Biochemist: Which surface of this archaeal dTTP/UTP pyrophosphatase does our 63-residue minibinder cover?

Target: MGFRIVLASDSPRRKELLARIVPIFVTVPAKADEVMDSESDPKDIAMTNALRKARSVFRDHPGAIIIGADTIVVLDNTILGKPGDTEEAVSMLEALSGRTHRVITGVAVVNTENGTELTEFETTHVTFRELSGDAIRHYAEGGTCLDKAGAYGIQDVGDDFVAMVDGDYENVVGLPLNLVDILLKKMISDSRT

Starting binder: MESKKEFFLIQLEEFAKEVEKYKKQGMTLDEALDEIEKEFERLGGETEELYEHLYELKRIFNQ

Backbone model:
Amino acid sequence: MGFRIVLASDSPRRKELLARIVPIFVTVPAKADEVMDSESDPKDIAMTNALRKARSVFRDHPGAIIIGADTIVVLDNTILGKPGDTEEAVSMLEALSGRTHRVITGVAVVNTENGTELTEFETTHVTFRELSGDAIRHYAEGGTCLDKAGAYGIQDVGDDFVAMVDGDYENVVGLPLNLVDILLKKMISDSRT
Amino acid sequence: MESKKEFFLIQLEEFAKEVEKYKKQGMTLDEALDEIEKEFERLGGETEELYEHLYELKRIFNQ
Repeated sequence: MGFRIVLASDSPRRKELLARIVPIFVTVPAKADEVMDSESDPKDIAMTNALRKARSVFRDHPGAIIIGADTIVVLDNTILGKPGDTEEAVSMLEALSGRTHRVITGVAVVNTENGTELTEFETTHVTFRELSGDAIRHYAEGGTCLDKAGAYGIQDVGDDFVAMVDGDYENVVGLPLNLVDILLKKMISDSRT
Repeated sequence: MESKKEFFLIQLEEFAKEVEKYKKQGMTLDEALDEIEKEFERLGGETEELYEHLYELKRIFNQ
């Protein structure tokens, strides 16, 4: 009986991030629809979606620990999803310009051997510089923003857009590694006792 | 970085338990390591990712 770690994610960034702390794991696509219930607390949305992703591949991976994750961007009281087109991306980036928003990632860790589930969340505050309309449009038209919450990837825009990151930087990239480390170690420790 | 070393050792220990299980079933060390590689590849893993663990397993079980 082998101990296995499975990342239930389509995100190449999450694969790259997890590889920094876990030498051996497999990555599989998540089979869960993302839910954006505007009446729920953002952190609960992120944790619920992360858990749904991990659960979606539960039966395919006996004797495994499965990691699910979900990242949302929140400006004031508004959740910024993925833009539907370039013009929506421009509007989102204009709204973020010169302001501080939250990046919230829910993480779920599920043990398929005994059915134990852990969920937690991580919040990072990101402050954008005041952005020119030309800078916003140039980035939005580059075609890399449409699959990202809030219309941006922090590794795409860097210091040109971002003035400050208060909290876990890897959380903004897509996976809060310190939190993942804690949850994995807790799950492994519990399974050995 | 610290975490990667910790998970390396955790995973090495689990692979060692699998090798012991296969050897009790009558496999040689080489056959047991081959089974670990085949199972990882079957699950979609790249066998090159196992090489450091396989090297350490050979050292442990050949002493």

Structural biologist: A largely hydrophobic stretch from target Ile21 to Val26, and a neighbouring helix carrying Asp181, Lys185, Ile188 and Arg192. All structures and binding outcomes here are computed, not measured.

Biochemist: Take Phe7Glu+Ile10Lys+Leu43Gln+Glu49Trp. Binder Phe7 and Ile10 share target Ile188, Leu43 meets target Arg4, and Glu49 grazes target Phe25. Is predicted binding better, worse or equivalent?

Structural biologist: Far worse, with no reliable placement. Putting charges against a hydrophobic patch is a plausible cause.

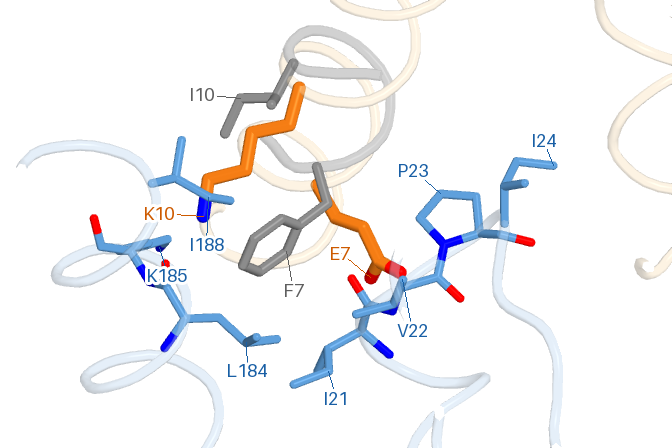
Phe7Glu+Ile10Lys overlaid on the earlier pose near target Val22 and Ile188, with old side chains gray, new ones orange and target residues blue. These views use one predicted model apiece and draw its polar contacts as dashes; only those that persist from model to model count as bonds in the text.

Biochemist: How does Leu43Ala+Glu49Gln, at those same sites by target Arg4 and Phe25, stack up against the start?

Structural biologist: Predicted ahead, becoming the best design so far. Gln49 rests against target Ile24 and hydrogen-bonds to Phe25's backbone, while Ala43 makes little contact. Binder Glu46 gains a salt bridge to target Lys15. These polar links may explain the gain.

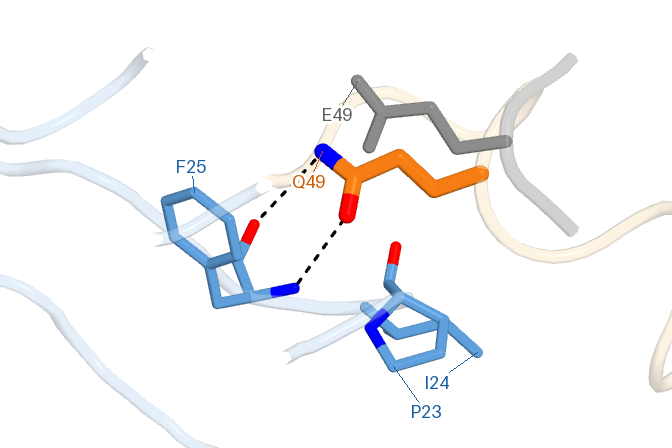
Glu49Gln beside target Ile24 and Phe25.

Biochemist: Rate adding Glu2Ser+Ser3Ile+Phe7Tyr: helps, hurts or neutral? Glu2 has no steady partner; Ser3 hydrogen-bonds to target Asp181, which Phe7 also touches.

Structural biologist: It is predicted to help, and all three carry forward. Ile3 lies against target Ile21 and Asp181. Tyr7 keeps most ring contacts and hydrogen-bonds to Asp181's side chain and backbone, so it probably suits this partly polar site.

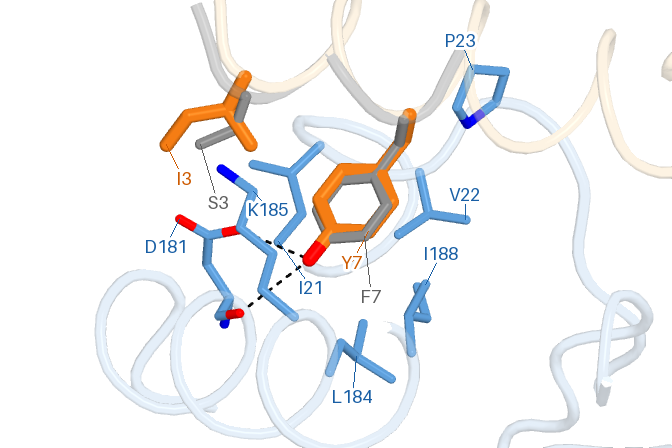
Phe7Tyr+Ser3Ile near target Ile21 and Asp181.

Biochemist: Would Tyr7Ile+Gln11Val outcompete that design? Tyr7 bonds to target Asp181, and Gln11 to target Ile24's backbone.

Structural biologist: No, it would be expected to lose heavily. Ile7 touches target Ile21 and Lys185, and Val11 target Phe3, Ile5 and Pro23. Neither side chain can hydrogen-bond, which likely matters.

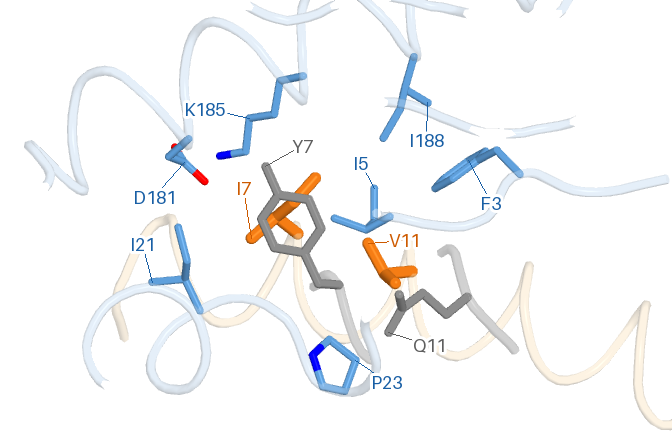
Tyr7Ile+Gln11Val near target Phe3, Pro23 and Lys185.

Biochemist: Assume Glu41Lys+Tyr51Asn, where neither original residue steadily contacts the target. Is binding predicted to drop?

Structural biologist: No, it is predicted to stay level, presumably because the replacements make no steady contact either. Neither is kept.

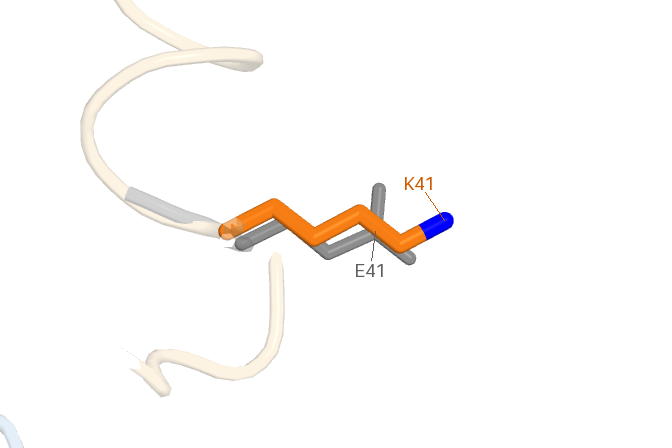
Glu41Lys, with no target residue close enough to draw.

Biochemist: Does Tyr7Leu+Glu14Ala+Phe40Tyr reduce predicted affinity? Tyr7 holds target Asp181, Glu14 pairs with target Arg192, and Phe40 covers target Ile24 to Val26.

Structural biologist: Yes, sharply. Leu7 finds hydrophobic partners and Tyr40 bonds to target Phe25's backbone, but this apparently cannot offset losing the Asp181 bonds and that salt bridge.

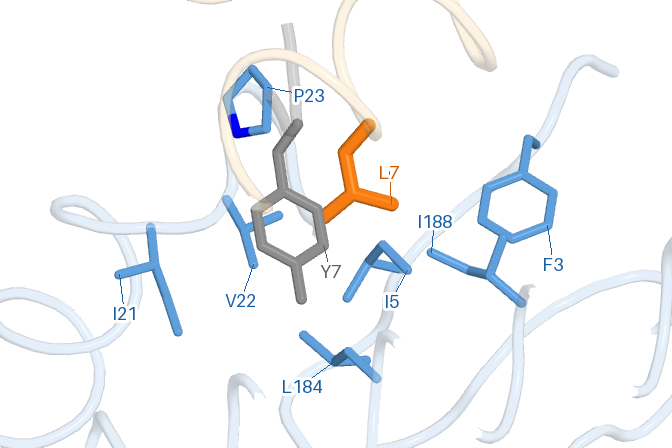
Tyr7Leu near target Phe3, Val22 and Ile188.

Biochemist: Evaluate Glu14Trp+Phe15Leu+Glu52Asp+Leu54Phe. Glu14 touches target Phe3 and Arg192, Phe15 meets target Ile24, and the others lack steady partners.

Structural biologist: A better predicted binder, and now the best design so far. Trp14 spreads over target Phe3, Ile5 and Ile188, while Leu15 only brushes Ile24. Burying that hydrophobic patch plausibly outweighs the lost salt bridge, though Trp14 is not tested alone.

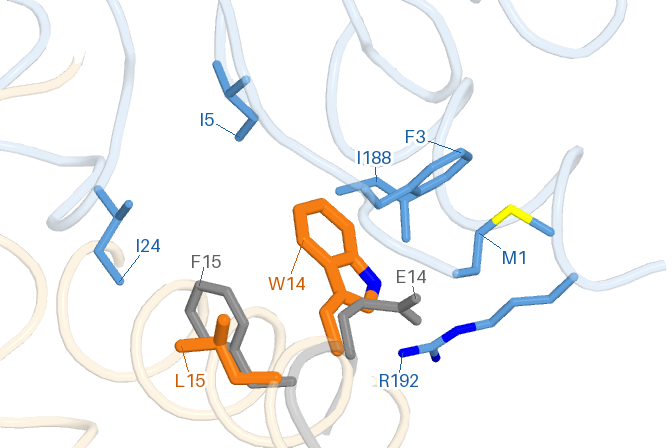
Glu14Trp+Phe15Leu near target Phe3, Ile5, Ile24 and Ile188.

Biochemist: How does Lys4Tyr+Glu6Leu+Phe8Pro compare? Lys4 bonds to target Ala19's backbone, Glu6 pairs with target Lys185, and Phe8 touches target Pro23.

Structural biologist: Predicted behind. Each replacement still touches the target, but the hydrogen bond and salt bridge disappear, and proline may distort the binder's first helix.

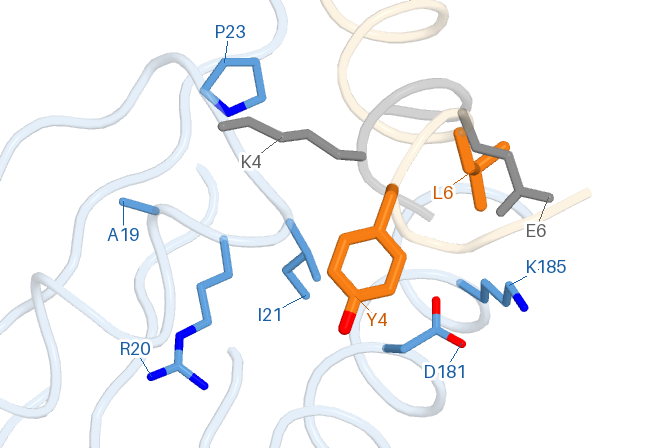
Lys4Tyr+Glu6Leu near target Ala19, Arg20 and Lys185.

Biochemist: Does Glu13Ile+Leu15Tyr+Glu18Leu+Leu50Gln help or hurt? Glu13 pairs with target Arg192, and Glu18 bonds to target Gly2's backbone. Leu50 rests on target Ile24, which Leu15 grazes.

Structural biologist: It hurts predicted binding greatly. The binder shifts, with Tyr15 bonding to target Arg4 and Gln50 to target Phe25's backbone. Losing the Ile24 packing and both glutamate links may be responsible.

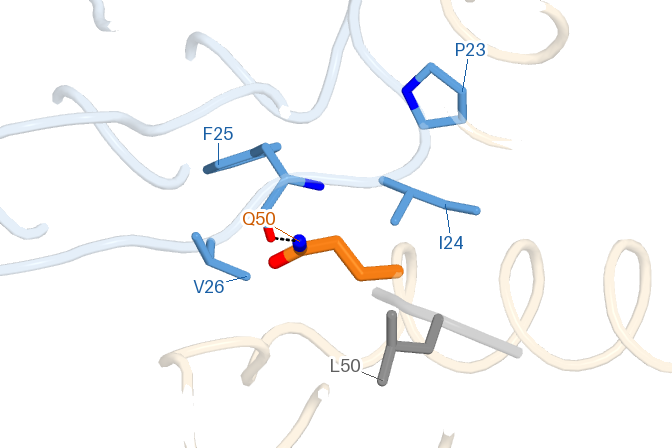
Leu50Gln near target Ile24 and Phe25, with the old binder overlaid on the new pose.

Biochemist: Would Phe8Met+Gln11Arg+Glu39Ile outcompete the best design so far? The original residues engage target Pro23, Ile24 and Arg4, respectively.

Structural biologist: No, it is predicted to lose badly, and its placement is uncertain. Arginine may not fit glutamine's site, and isoleucine cannot keep Glu39's salt bridge.

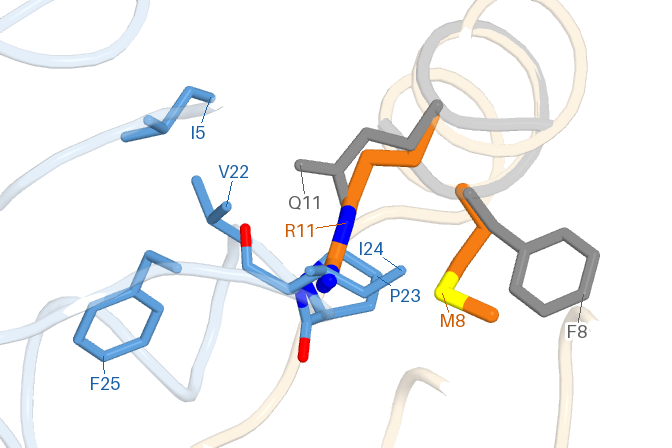
Gln11Arg+Phe8Met overlaid on the earlier pose near target Pro23 and Ile24.

Biochemist: Suppose Glu6His+Tyr7Thr+Glu18Tyr+His53Gln, replacing partners of target Lys185, Asp181, Gly2 and Pro23, respectively. Does predicted binding drop?

Structural biologist: Yes, it drops. Thr7 bonds to target Lys185 and Ile21's backbone, and Tyr18 adds contact with target Phe3. That probably fails to repay the lost Asp181 bonds and Glu6 salt bridge.

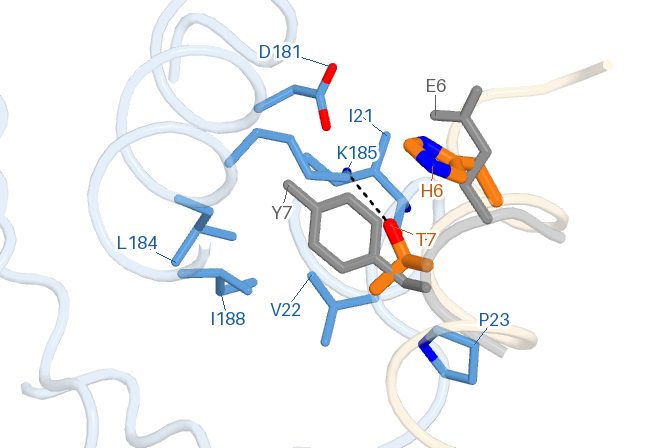
Tyr7Thr+Glu6His near target Ile21, Asp181 and Lys185.

Biochemist: Does Phe8Trp+Ile10Ser+Ala43Leu reduce computed affinity? These positions currently touch target Pro23, Ile188 and Arg4, respectively.

Structural biologist: Yes, it does. Trp8 stays on Pro23 and Leu43 makes only glancing contacts. Ser10 bonds to target Arg192 but leaves Ile188, perhaps a poor exchange for hydrophobic packing.

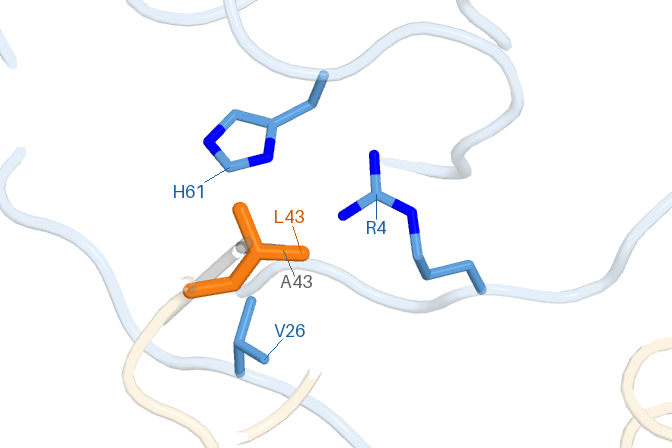
Ala43Leu near target Arg4, Val26 and His61.

Biochemist: Is Lys4His+Leu50Trp better, worse or equivalent? Lys4 bonds to target Ala19's backbone, and Leu50 sits against target Ile24.

Structural biologist: Far worse in the prediction. His4 keeps touching target Ile21 and Pro23 without that bond, and Trp50 scarcely meets Ile24. Histidine may be too short, and tryptophan too bulky.

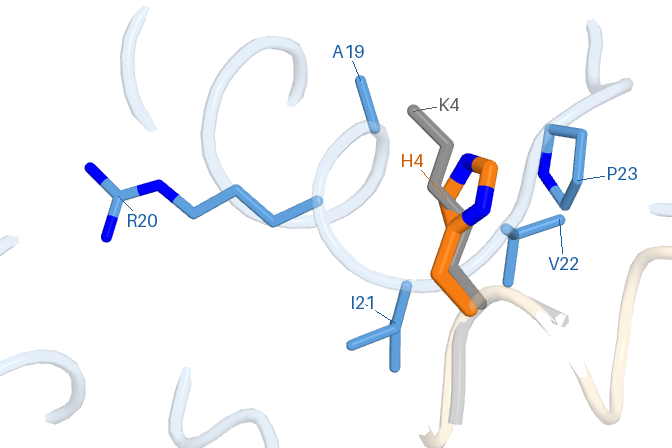
Lys4His near target Ala19, Ile21 and Pro23.

Biochemist: Where does Glu6Arg+Phe8Tyr+Leu15Ser+Glu46Leu stand? Glu6 and Glu46 pair with target Lys185 and Lys15, Phe8 meets target Pro23, and Leu15 skims target Ile24.

Structural biologist: Predicted far behind, with a shifted pose. Arg6 pairs with target Asp181 but sits beside positive Lys185, Tyr8 adds target Ile24, and Ser15 and Leu46 lack steady contacts. Disrupted charge pairing may contribute.

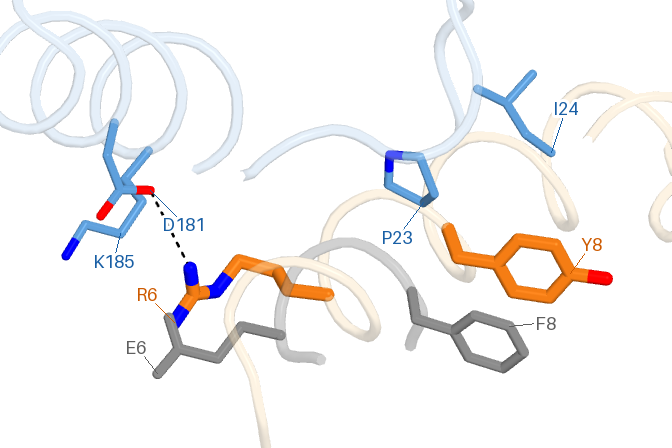
Glu6Arg+Phe8Tyr near target Pro23, Asp181 and Lys185.

Biochemist: Rate Phe8Pro+Glu13Asp+Glu46Gly. Phe8 lies on target Pro23, and the glutamates pair with target Arg192 and Lys15.

Structural biologist: It hurts modelled binding severely, leaving no dependable pose to read contacts from. Proline may disrupt the helix, and glycine cannot form a salt bridge.

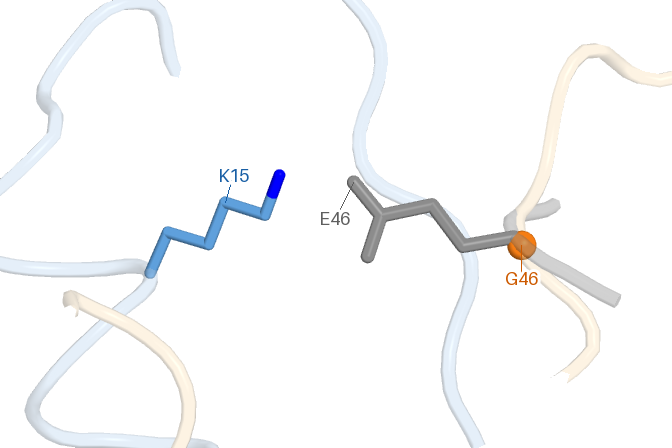
Glu46Gly overlaid on the earlier pose near target Lys15.

Biochemist: Would Glu46Ile+Leu50Val, replacing partners of target Lys15 and Ile24, beat the best design so far?

Structural biologist: No, it is predicted to lose by a wide margin. Val50 still touches Ile24, but the Lys15 salt bridge goes, and binder Gln49 releases target Ile24 and Phe25. This whole edge seems to loosen.

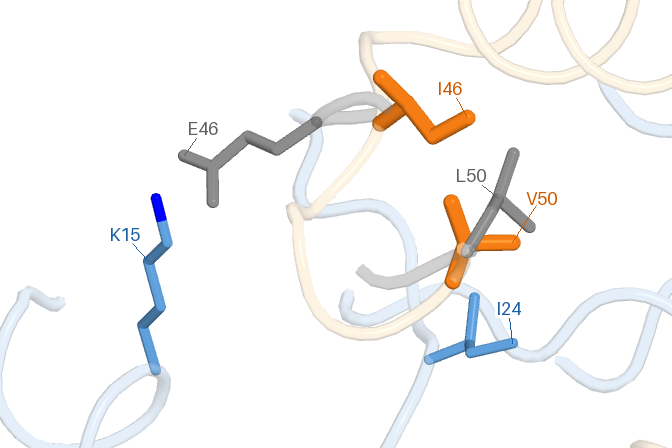
Leu50Val+Glu46Ile near target Lys15 and Ile24.

Biochemist: Assume Glu6Met+Glu18Asp+Phe40Met+Gln49Arg. The glutamates engage target Lys185 and Gly2, while Phe40 and Gln49 share target Ile24 and Phe25. Is binding expected to fall?

Structural biologist: Yes, steeply. Asp18 retains the Gly2 bond, but Met6 cannot form a salt bridge, Met40 touches only target Val26, and Arg49 has no steady partner. Reduced coverage of Ile24 and Phe25 is a likely cost.

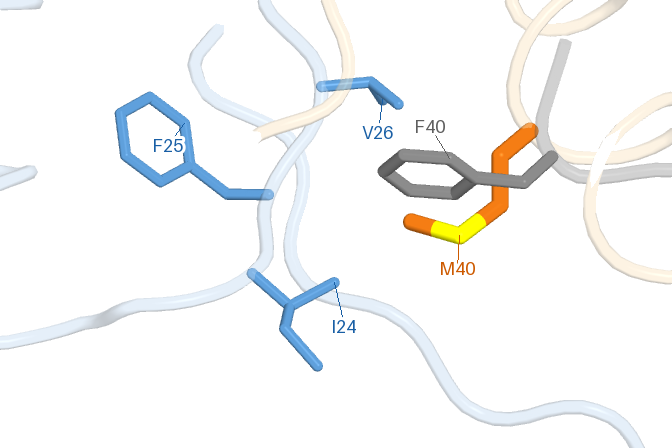
Phe40Met beside target Ile24, Phe25 and Val26.

Biochemist: Does Tyr7His+Leu15Phe+Gly45Ala+Glu46Leu lower predicted affinity? Tyr7 and Glu46 hold target Asp181 and Lys15; Leu15 and Gly45 brush target Ile24 and Val26.

Structural biologist: Yes, greatly. Without a trustworthy pose, contacts cannot explain it, though removing Tyr7 and Glu46 is a reasonable suspect.

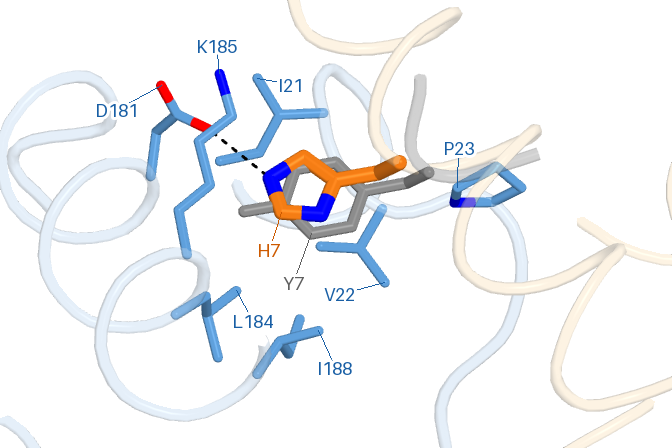
Tyr7His overlaid on the earlier pose near target Asp181 and Leu184.

Biochemist: Which design is best overall?

Structural biologist: The one carrying Glu2Ser+Ser3Ile+Phe7Tyr+Glu14Trp+Phe15Leu+Leu43Ala+Glu49Gln+Glu52Asp+Leu54Phe, predicted to bind far better than the start, with a confidently modelled interface.

Final binder: MSIKKEYFLIQLEWLAKEVEKYKKQGMTLDEALDEIEKEFERAGGETEQLYDHFYELKRIFNQ

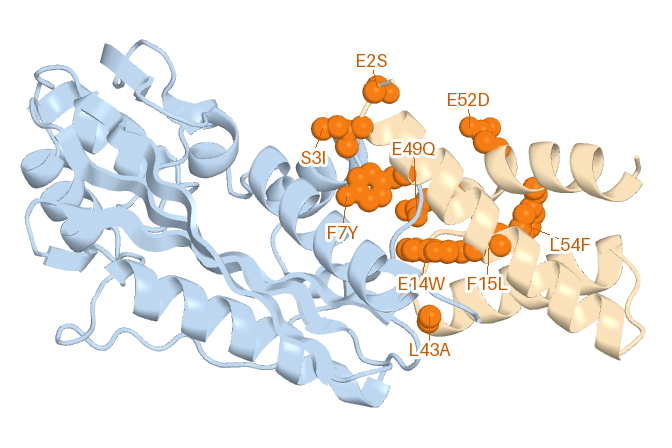
The final complex, with the target pale blue, the binder pale orange and side chains differing from the start as orange spheres.

Biochemist: What does this target want from a binder?

Structural biologist: The predictions favor hydrophobic packing edged with hydrogen bonds. On the binder's first helix, that means Tyr7's ring and hydroxyl at target Asp181, a large aromatic at position 14 over target Phe3, Ile5 and Ile188, and aliphatic residues at 3 and 10. Binder Phe8, Phe40 and Leu50 cover target Pro23 to Val26, with a small residue at binder position 43.

They also favor binder Lys4, Gln11 and Gln49 reaching the target's backbone, and glutamates at 6, 13, 39 and 46 facing target Lys185, Arg192, Arg4 and Lys15. They argue against charges at binder positions 7 and 10, proline in the first helix, and replacing Tyr7, Glu46 or Leu50. Because every variant combines substitutions, each position's share remains an inference.